# Nanobody binding to 6-carboxy-5,6,7,8-tetrahydropterin synthase

The target was 6-carboxy-5,6,7,8-tetrahydropterin synthase from an Acidobacteriota bacterium, or possibly one domain of it. The site lay across several β-strands and the loop near the C-terminus, and the binder was a 120-residue nanobody (VHH).

Target sequence: MRFTICSSFLATHRIRIDVDGTLEPMHAHNWRIGAFLTVPENNMGAVSEAEAFLSEWVSRYDGNCLNDVAPFDAINPTAEEVARALADEITDSVPKATVECIEVGEAAGFSAIYWPEAK

Starting nanobody: QVQLQESGGGLVQAGGSLRLSCAASGSSISEYVAGWYRQAPGKQRELVAHSFPGGFTTYADSVKGRFTISRDNAKNTVYLQMNSLKPEDTAVYYCNAERPHVFRPSEDYWGQGTQVTVSS

Predicted complex (target, then binder):
Amino acid sequence: MRFTICSSFLATHRIRIDVDGTLEPMHAHNWRIGAFLTVPENNMGAVSEAEAFLSEWVSRYDGNCLNDVAPFDAINPTAEEVARALADEITDSVPKATVECIEVGEAAGFSAIYWPEAK
Amino acid sequence: QVQLQESGGGLVQAGGSLRLSCAASGSSISEYVAGWYRQAPGKQRELVAHSFPGGFTTYADSVKGRFTISRDNAKNTVYLQMNSLKPEDTAVYYCNAERPHVFRPSEDYWGQGTQVTVSS
Repeated sequence: MRFTICSSFLATHRIRIDVDGTLEPMHAHNWRIGAFLTVPENNMGAVSEAEAFLSEWVSRYDGNCLNDVAPFDAINPTAEEVARALADEITDSVPKATVECIEVGEAAGFSAIYWPEAK
Repeated sequence: QVQLQESGGGLVQAGGSLRLSCAASGSSISEYVAGWYRQAPGKQRELVAHSFPGGFTTYADSVKGRFTISRDNAKNTVYLQMNSLKPEDTAVYYCNAERPHVFRPSEDYWGQGTQVTVSS
């Protein structure tokens, strides 16, 4: 069964600009999260676990600077890296759910999609 | 803006095999969920298989173990290997490329279809 869960949070971030090593200025976004998931047929428990996990996950960053909260204190908090981190954590924490992809939007009309690799 | 063109359909006896090809142009298929769907006369179009950009694949129960979806990103092409064909597999087969979005319109592209006919 394929399903989608969504959430959002307000956070600031800075990105290292690798061309010359300059950090961009701090700016705030309403971060939009879409997780596209698959669970075993009729497993509403797995759906509830995924929803609860996403709610807890976004609460770590809401109202914060991403650069100050793990793992983005060590990883450049781009939309792509945010999507990857969430995909990895759902995979580890909700094993009955399979991540198809994660969409992260940090600006109107722009989003990144991360597609997990098969093992 | 992806254009899809199927080939490889035809007439085959039950127990036989066919390989369908779907050539993509306009954009790289590597960024899309590739799918094969089929529609028999008077029936709704049904999912046969998906291939995801990360390498995951899924199959309809009716084809699991007999059909294999694959992709060659260098050739921008998606394949469906169909083995142990049954008369029930007779349908028009459609290639599909999709990219889901929550925050903008989802992308969904279809080929024109190729006929597969399995005789008993």

All structures and changes in binding were computed, not measured. Residues are numbered sequentially along each chain rather than by an antibody scheme. Each variant was made from the baseline, the best design up to that point, and compared with it.

## CDR3 on the strands and CDR1 beside the loop

F103K was predicted to bind worse than the baseline. In CDR3, the binder's Phe103 had rested against target Arg32, Ile33, Gly34 and Glu103. The variant could not be placed reliably, so it is only an inference that charged lysine was a poor substitute for a nonpolar ring there.

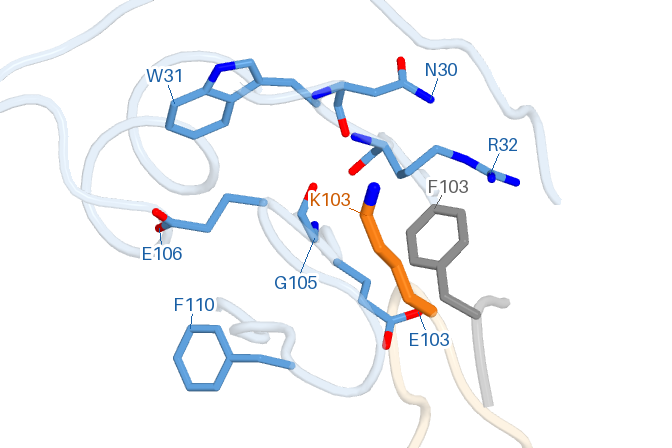
F103K laid onto the earlier design's pose, with the old side chain gray, the new one orange and target residues, including Arg32, Glu103 and Gly105, blue. Only one of the repeated predictions is pictured each time, with dashes for its possible hydrogen bonds; the text goes by what most predictions agree on, which may be fewer bonds.

The E31D and V33I variant behaved as an improved binder in the model and became the baseline. In CDR1, residue 31 grazed target Trp115 and residue 33 lay against it, both before and after. The larger isoleucine may have covered the indole better, but neither mutation was tested alone.

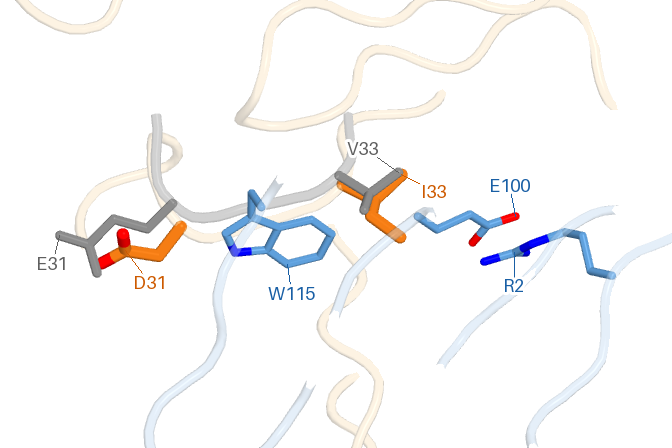
V33I and E31D with target Arg2, Glu100 and Trp115.

H101S produced tighter predicted binding and was kept. Serine preserved this CDR3 position's hydrogen bond to target Glu103, while the binder's Phe103 gained contact with target Gly105 and Ser111. A smaller polar side chain may have let the loop settle closer to the strands.

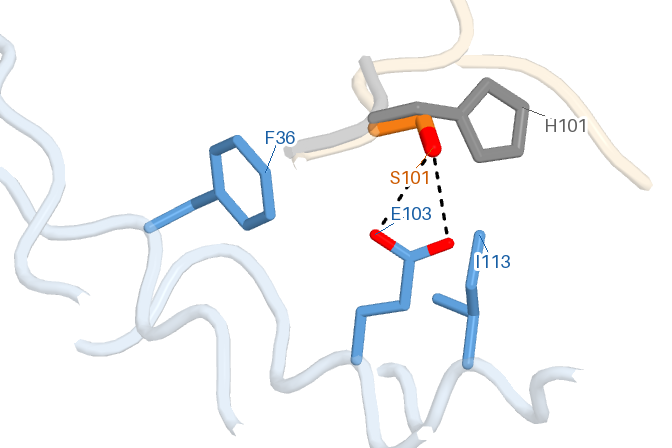
H101S with target Phe36, Glu103 and Ile113.

After P100L, modelled binding moved sharply downward. The CDR3 proline had sat against target Phe36, and the variant had no dependable placement. Leucine is also nonpolar, which suggests that proline's compact shape or its restraint of the backbone mattered.

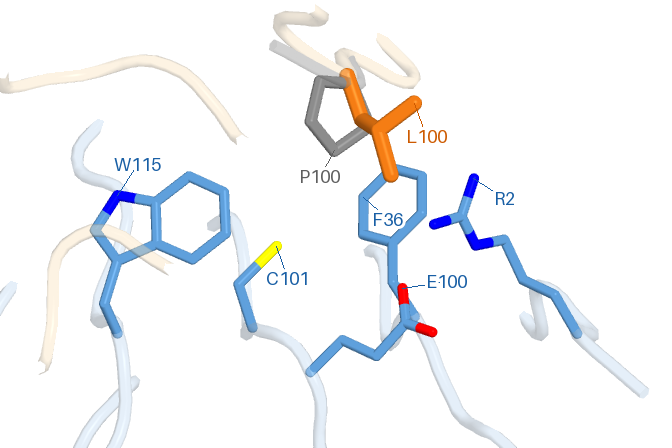
P100L with target Phe36, Cys101 and Trp115.

## CDR2 and the first residues of CDR3

With F56M, predicted affinity rose, and the mutation was carried forward. The CDR2 phenylalanine had lain along target Pro116, Glu117 and Ala118, whereas methionine reached Thr98 on a target strand. The binder's His50 also met target Arg2, so the flexible chain may have allowed CDR2 a better seat.

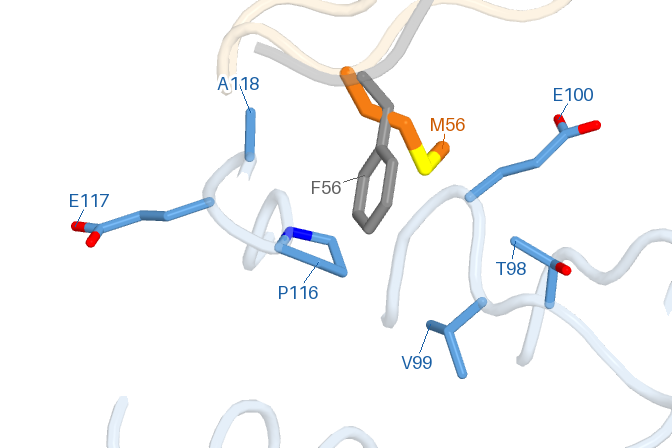
F56M with target Thr98, Pro116, Glu117 and Ala118.

According to the model, R99L with S106A probably boosted affinity, and both CDR3 mutations joined the baseline. Arg99 had only brushed target Ile113, while Leu99 settled against target Trp115, a natural partner for a nonpolar side chain. Binder residue 106 made no lasting contact in either form. That points toward leucine, though no variant separated the two.

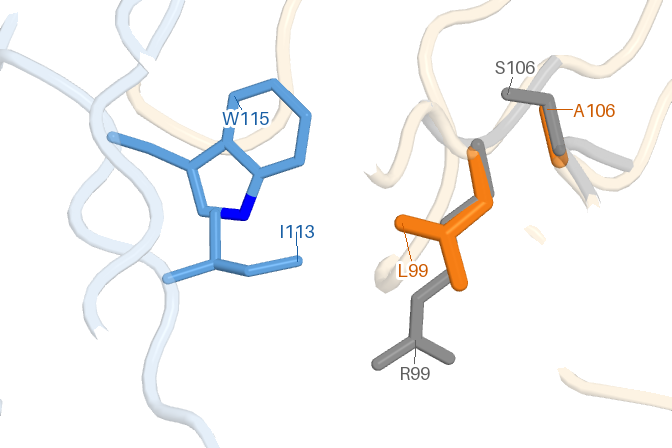
R99L and S106A with target Ile113 and Trp115.

Predicted binding after P100Q was far worse than the baseline's. The binder's Pro100 now touched both Phe36 and Trp115 of the target, and glutamine retained only Phe36. The salt bridge from binder Arg104 to target Glu103 also disappeared, consistent with proline holding the rest of CDR3 in shape.

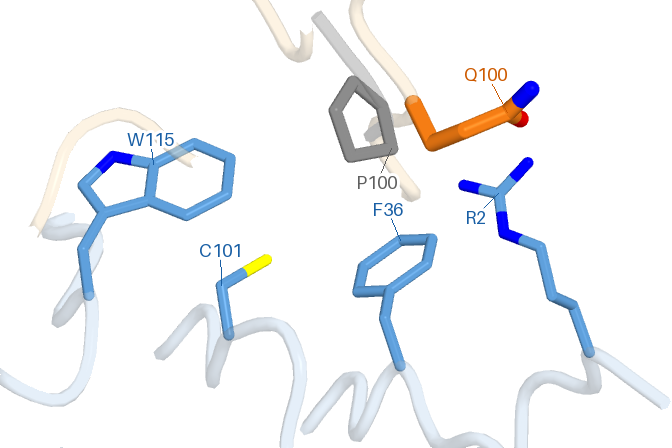
P100Q with target Phe36, Cys101 and Trp115.

The G55A and E98N variant was modelled as a weaker binder. CDR2 residue 55 remained at the fringe of target Ala118, while CDR3 residue 98 traded a salt bridge with target Arg2 for a hydrogen bond. Losing the charge pair was a plausible cause, but replacing a flexible glycine could also have contributed.

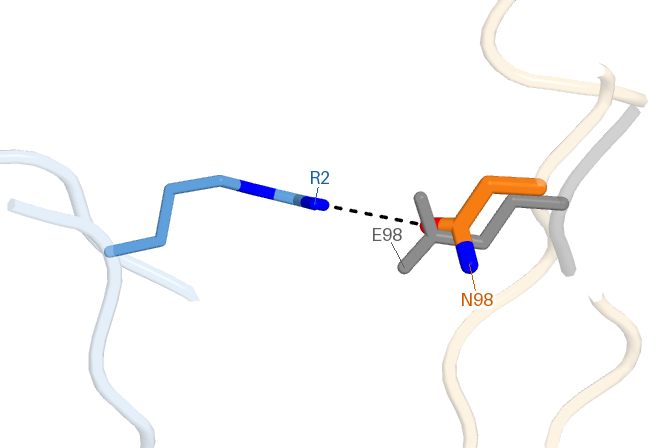
E98N with target Arg2.

F52V with L99W produced much looser computed binding. In CDR2, valine kept phenylalanine's contacts with target Glu100 and Trp115, while binder residue 99 shifted from target Trp115 to Ile113. Binder Met56 gained target Glu100, and binder Phe103 exchanged target Val104, Gly105 and Ser111 for Ile33. Bulky tryptophan may have displaced CDR3, or valine may have covered too little surface.

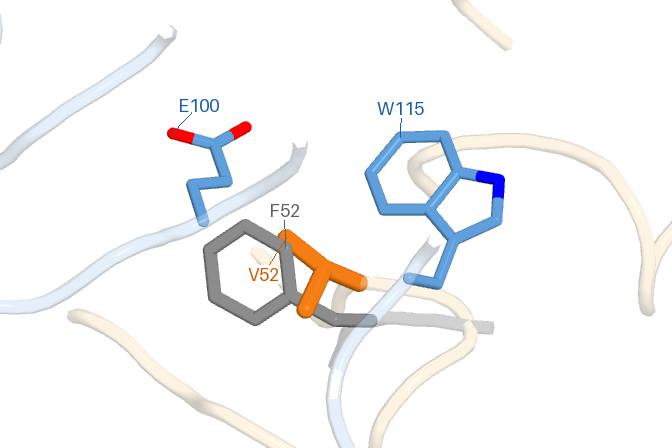
F52V with target Glu100 and Trp115.

## The C-terminal loop and the strand around target Glu103

G54H moved predicted binding downward. Histidine kept the CDR2 glycine's backbone hydrogen bond to target Ala118 and added packing and hydrogen bonds with target Trp115 and Glu117. These richer contacts did not explain the loss, although burying a polar ring can cost more than its new bonds repay.

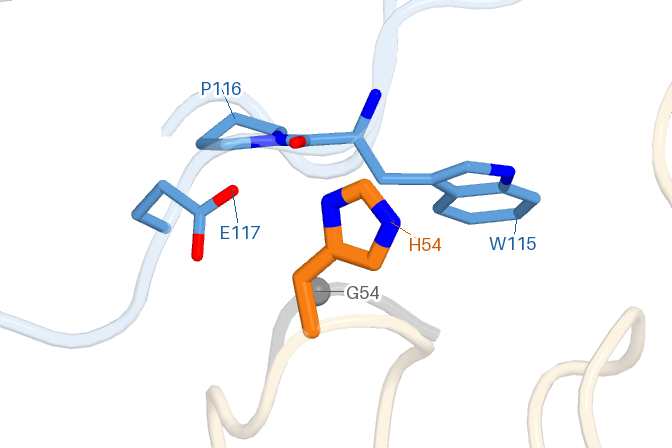
G54H with target Trp115, Pro116 and Glu117.

For M56E with R104S, expected affinity fell steeply. The binder's Arg104 had formed a salt bridge with target Glu103 and a hydrogen bond with Ser111, whereas the short serine found no stable partner. Binder residue 56 left target Thr98 for Ala118, and binder Phe103 lost target Gly105 while gaining Ile33. Both mutations made the binder more negative at a glutamate-rich site, so either could have hurt.

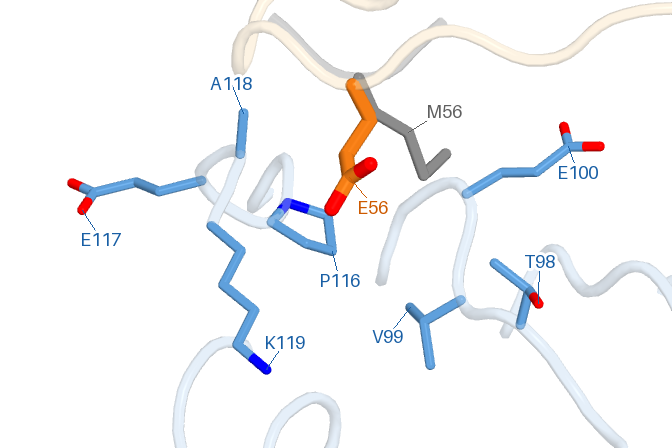
M56E with target Thr98, Glu100, Glu117 and Ala118.

In the model, F103M probably left affinity unchanged, and the baseline kept phenylalanine. Methionine retained target Arg32, Glu103, Val104 and Gly105, giving up Ser111 and adding Ile33. Together with the lysine result, this suggested that the position needed a large nonpolar side chain, though not necessarily a ring.

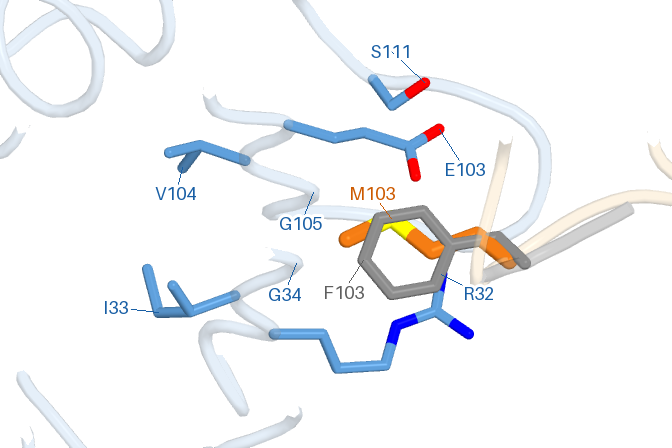
F103M with target Arg32, Ile33, Glu103, Val104, Gly105 and Ser111.

Predicted binding after G54A was on par with the baseline, and glycine stayed. Alanine lost the backbone hydrogen bond to target Ala118 but leaned against target Trp115, perhaps an even trade. The position seemed to accept a methyl group more readily than a histidine ring.

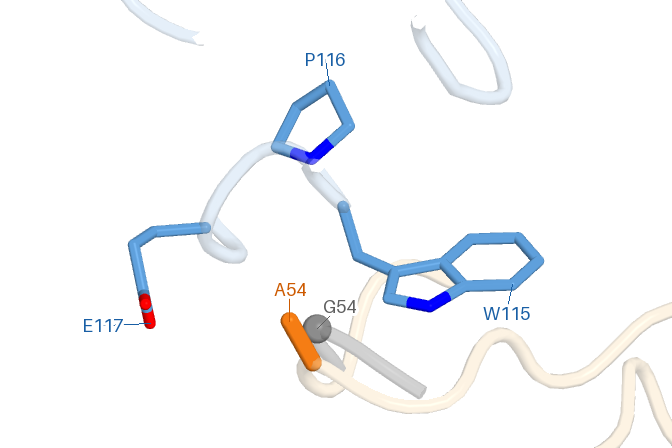
G54A with target Trp115, Pro116 and Glu117.

## Around target Trp115 and Phe36

The P53V and E98P variant behaved as a severely compromised binder in the prediction. Binder Pro53 had contacted target Trp115, and binder Glu98 had paired with target Arg2. No trustworthy pose emerged. The mutations removed a charge and changed backbone restraints in both CDR2 and CDR3, so the cause could not be assigned.

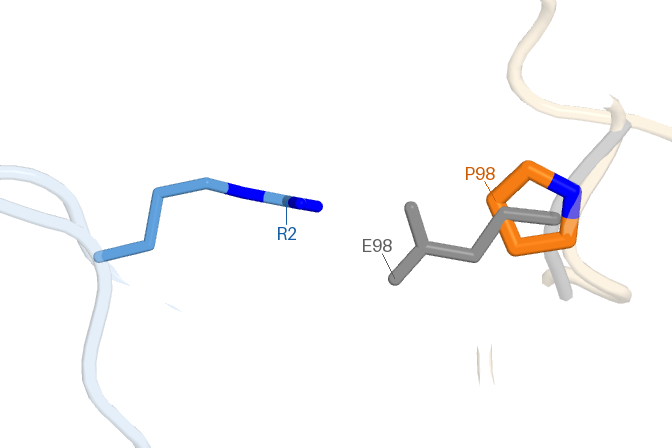
E98P laid onto the earlier design's pose, with target Arg2.

P53F produced far looser predicted binding. Proline had nestled against target Trp115, and where the variant would sit was uncertain. This single mutation showed that the CDR2 position was sensitive in its own right, perhaps because proline shaped the loop while fitting a tight space.

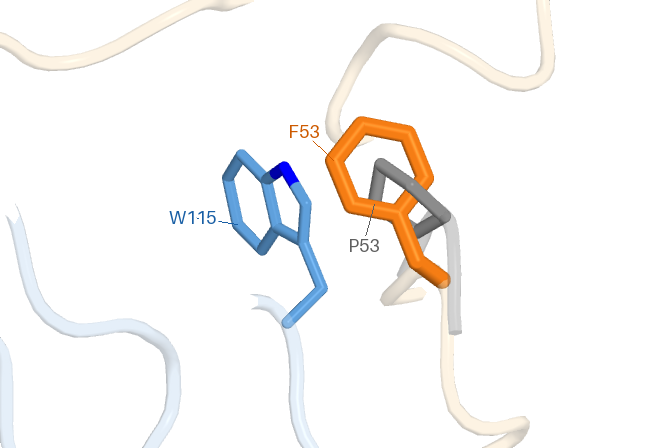
P53F with target Trp115.

With F52L, modelled binding moved downward. Leucine still reached target Glu100 and Trp115, and binder Phe103 added target Ile33, so no lost contact accounted for the result. Like valine earlier, leucine may have offered the target's indole a poorer surface than a broad aromatic ring did.

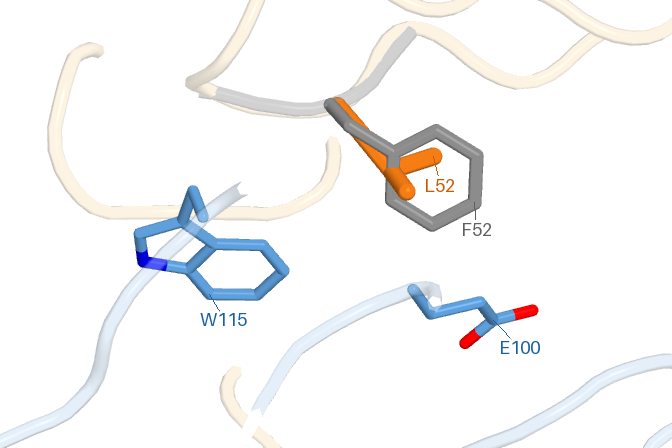
F52L with target Glu100 and Trp115.

For V102F, predicted affinity fell. Phenylalanine kept the CDR3 valine's contacts with target Cys6, Gly34 and Phe36 and its backbone hydrogen bond to Glu103, and also reached Thr4. However, the binder's neighbouring Phe103 lost target Val104 and Ser111 while gaining Ile33, suggesting that the extra bulk pushed it aside.

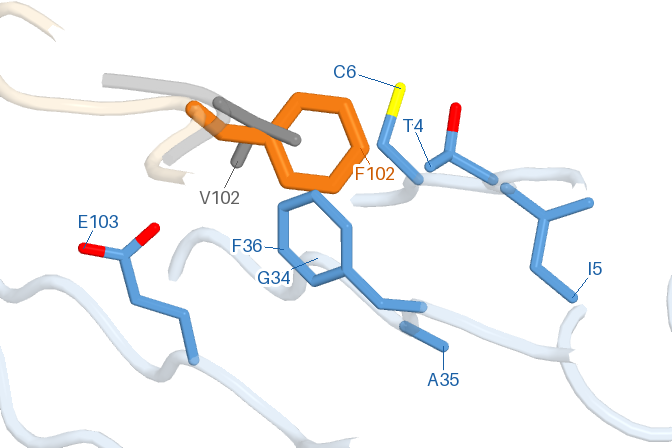
V102F with target Thr4, Cys6, Gly34, Phe36 and Glu103.

## The whole interface

The best design carried E31D, V33I, F56M, R99L, H101S and S106A. It was predicted to bind far better than the starting nanobody, and its interface was modelled with confidence.

Final nanobody: QVQLQESGGGLVQAGGSLRLSCAASGSSISDYIAGWYRQAPGKQRELVAHSFPGGMTTYADSVKGRFTISRDNAKNTVYLQMNSLKPEDTAVYYCNAELPSVFRPAEDYWGQGTQVTVSS

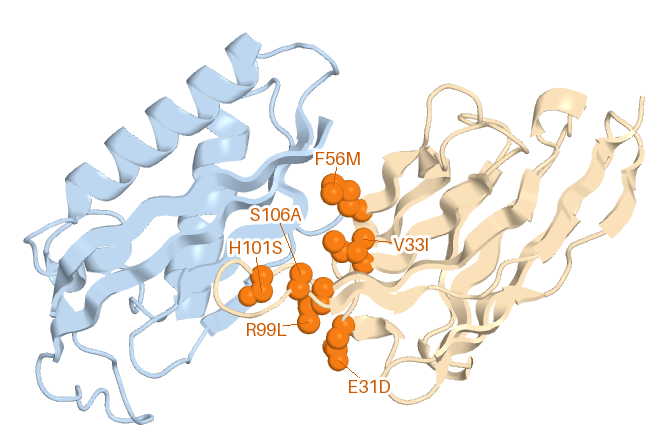
The final complex, with the target pale blue, the binder pale orange and side chains that differ from the start as orange spheres.

The predictions favored a nonpolar collar around target Trp115, formed by binder Ile33, Phe52, Pro53, Leu99 and Pro100. Nearby in CDR2, they favored a small residue at 54 and methionine at 56. Along the target's strands, the preferred CDR3 had a small hydrogen-bonding side chain at 101, compact valine at 102 and phenylalanine or methionine at 103. Charge pairs from binder Glu98 to target Arg2 and from binder Arg104 to target Glu103 also appeared worth keeping, although those residues were changed only in double mutants.

The changes to avoid in the binder, by these predictions, were replacing either interface proline, shrinking Phe52, putting lysine at 103 and adding a bulky ring at 54 or 102, even where that ring reached more of the target.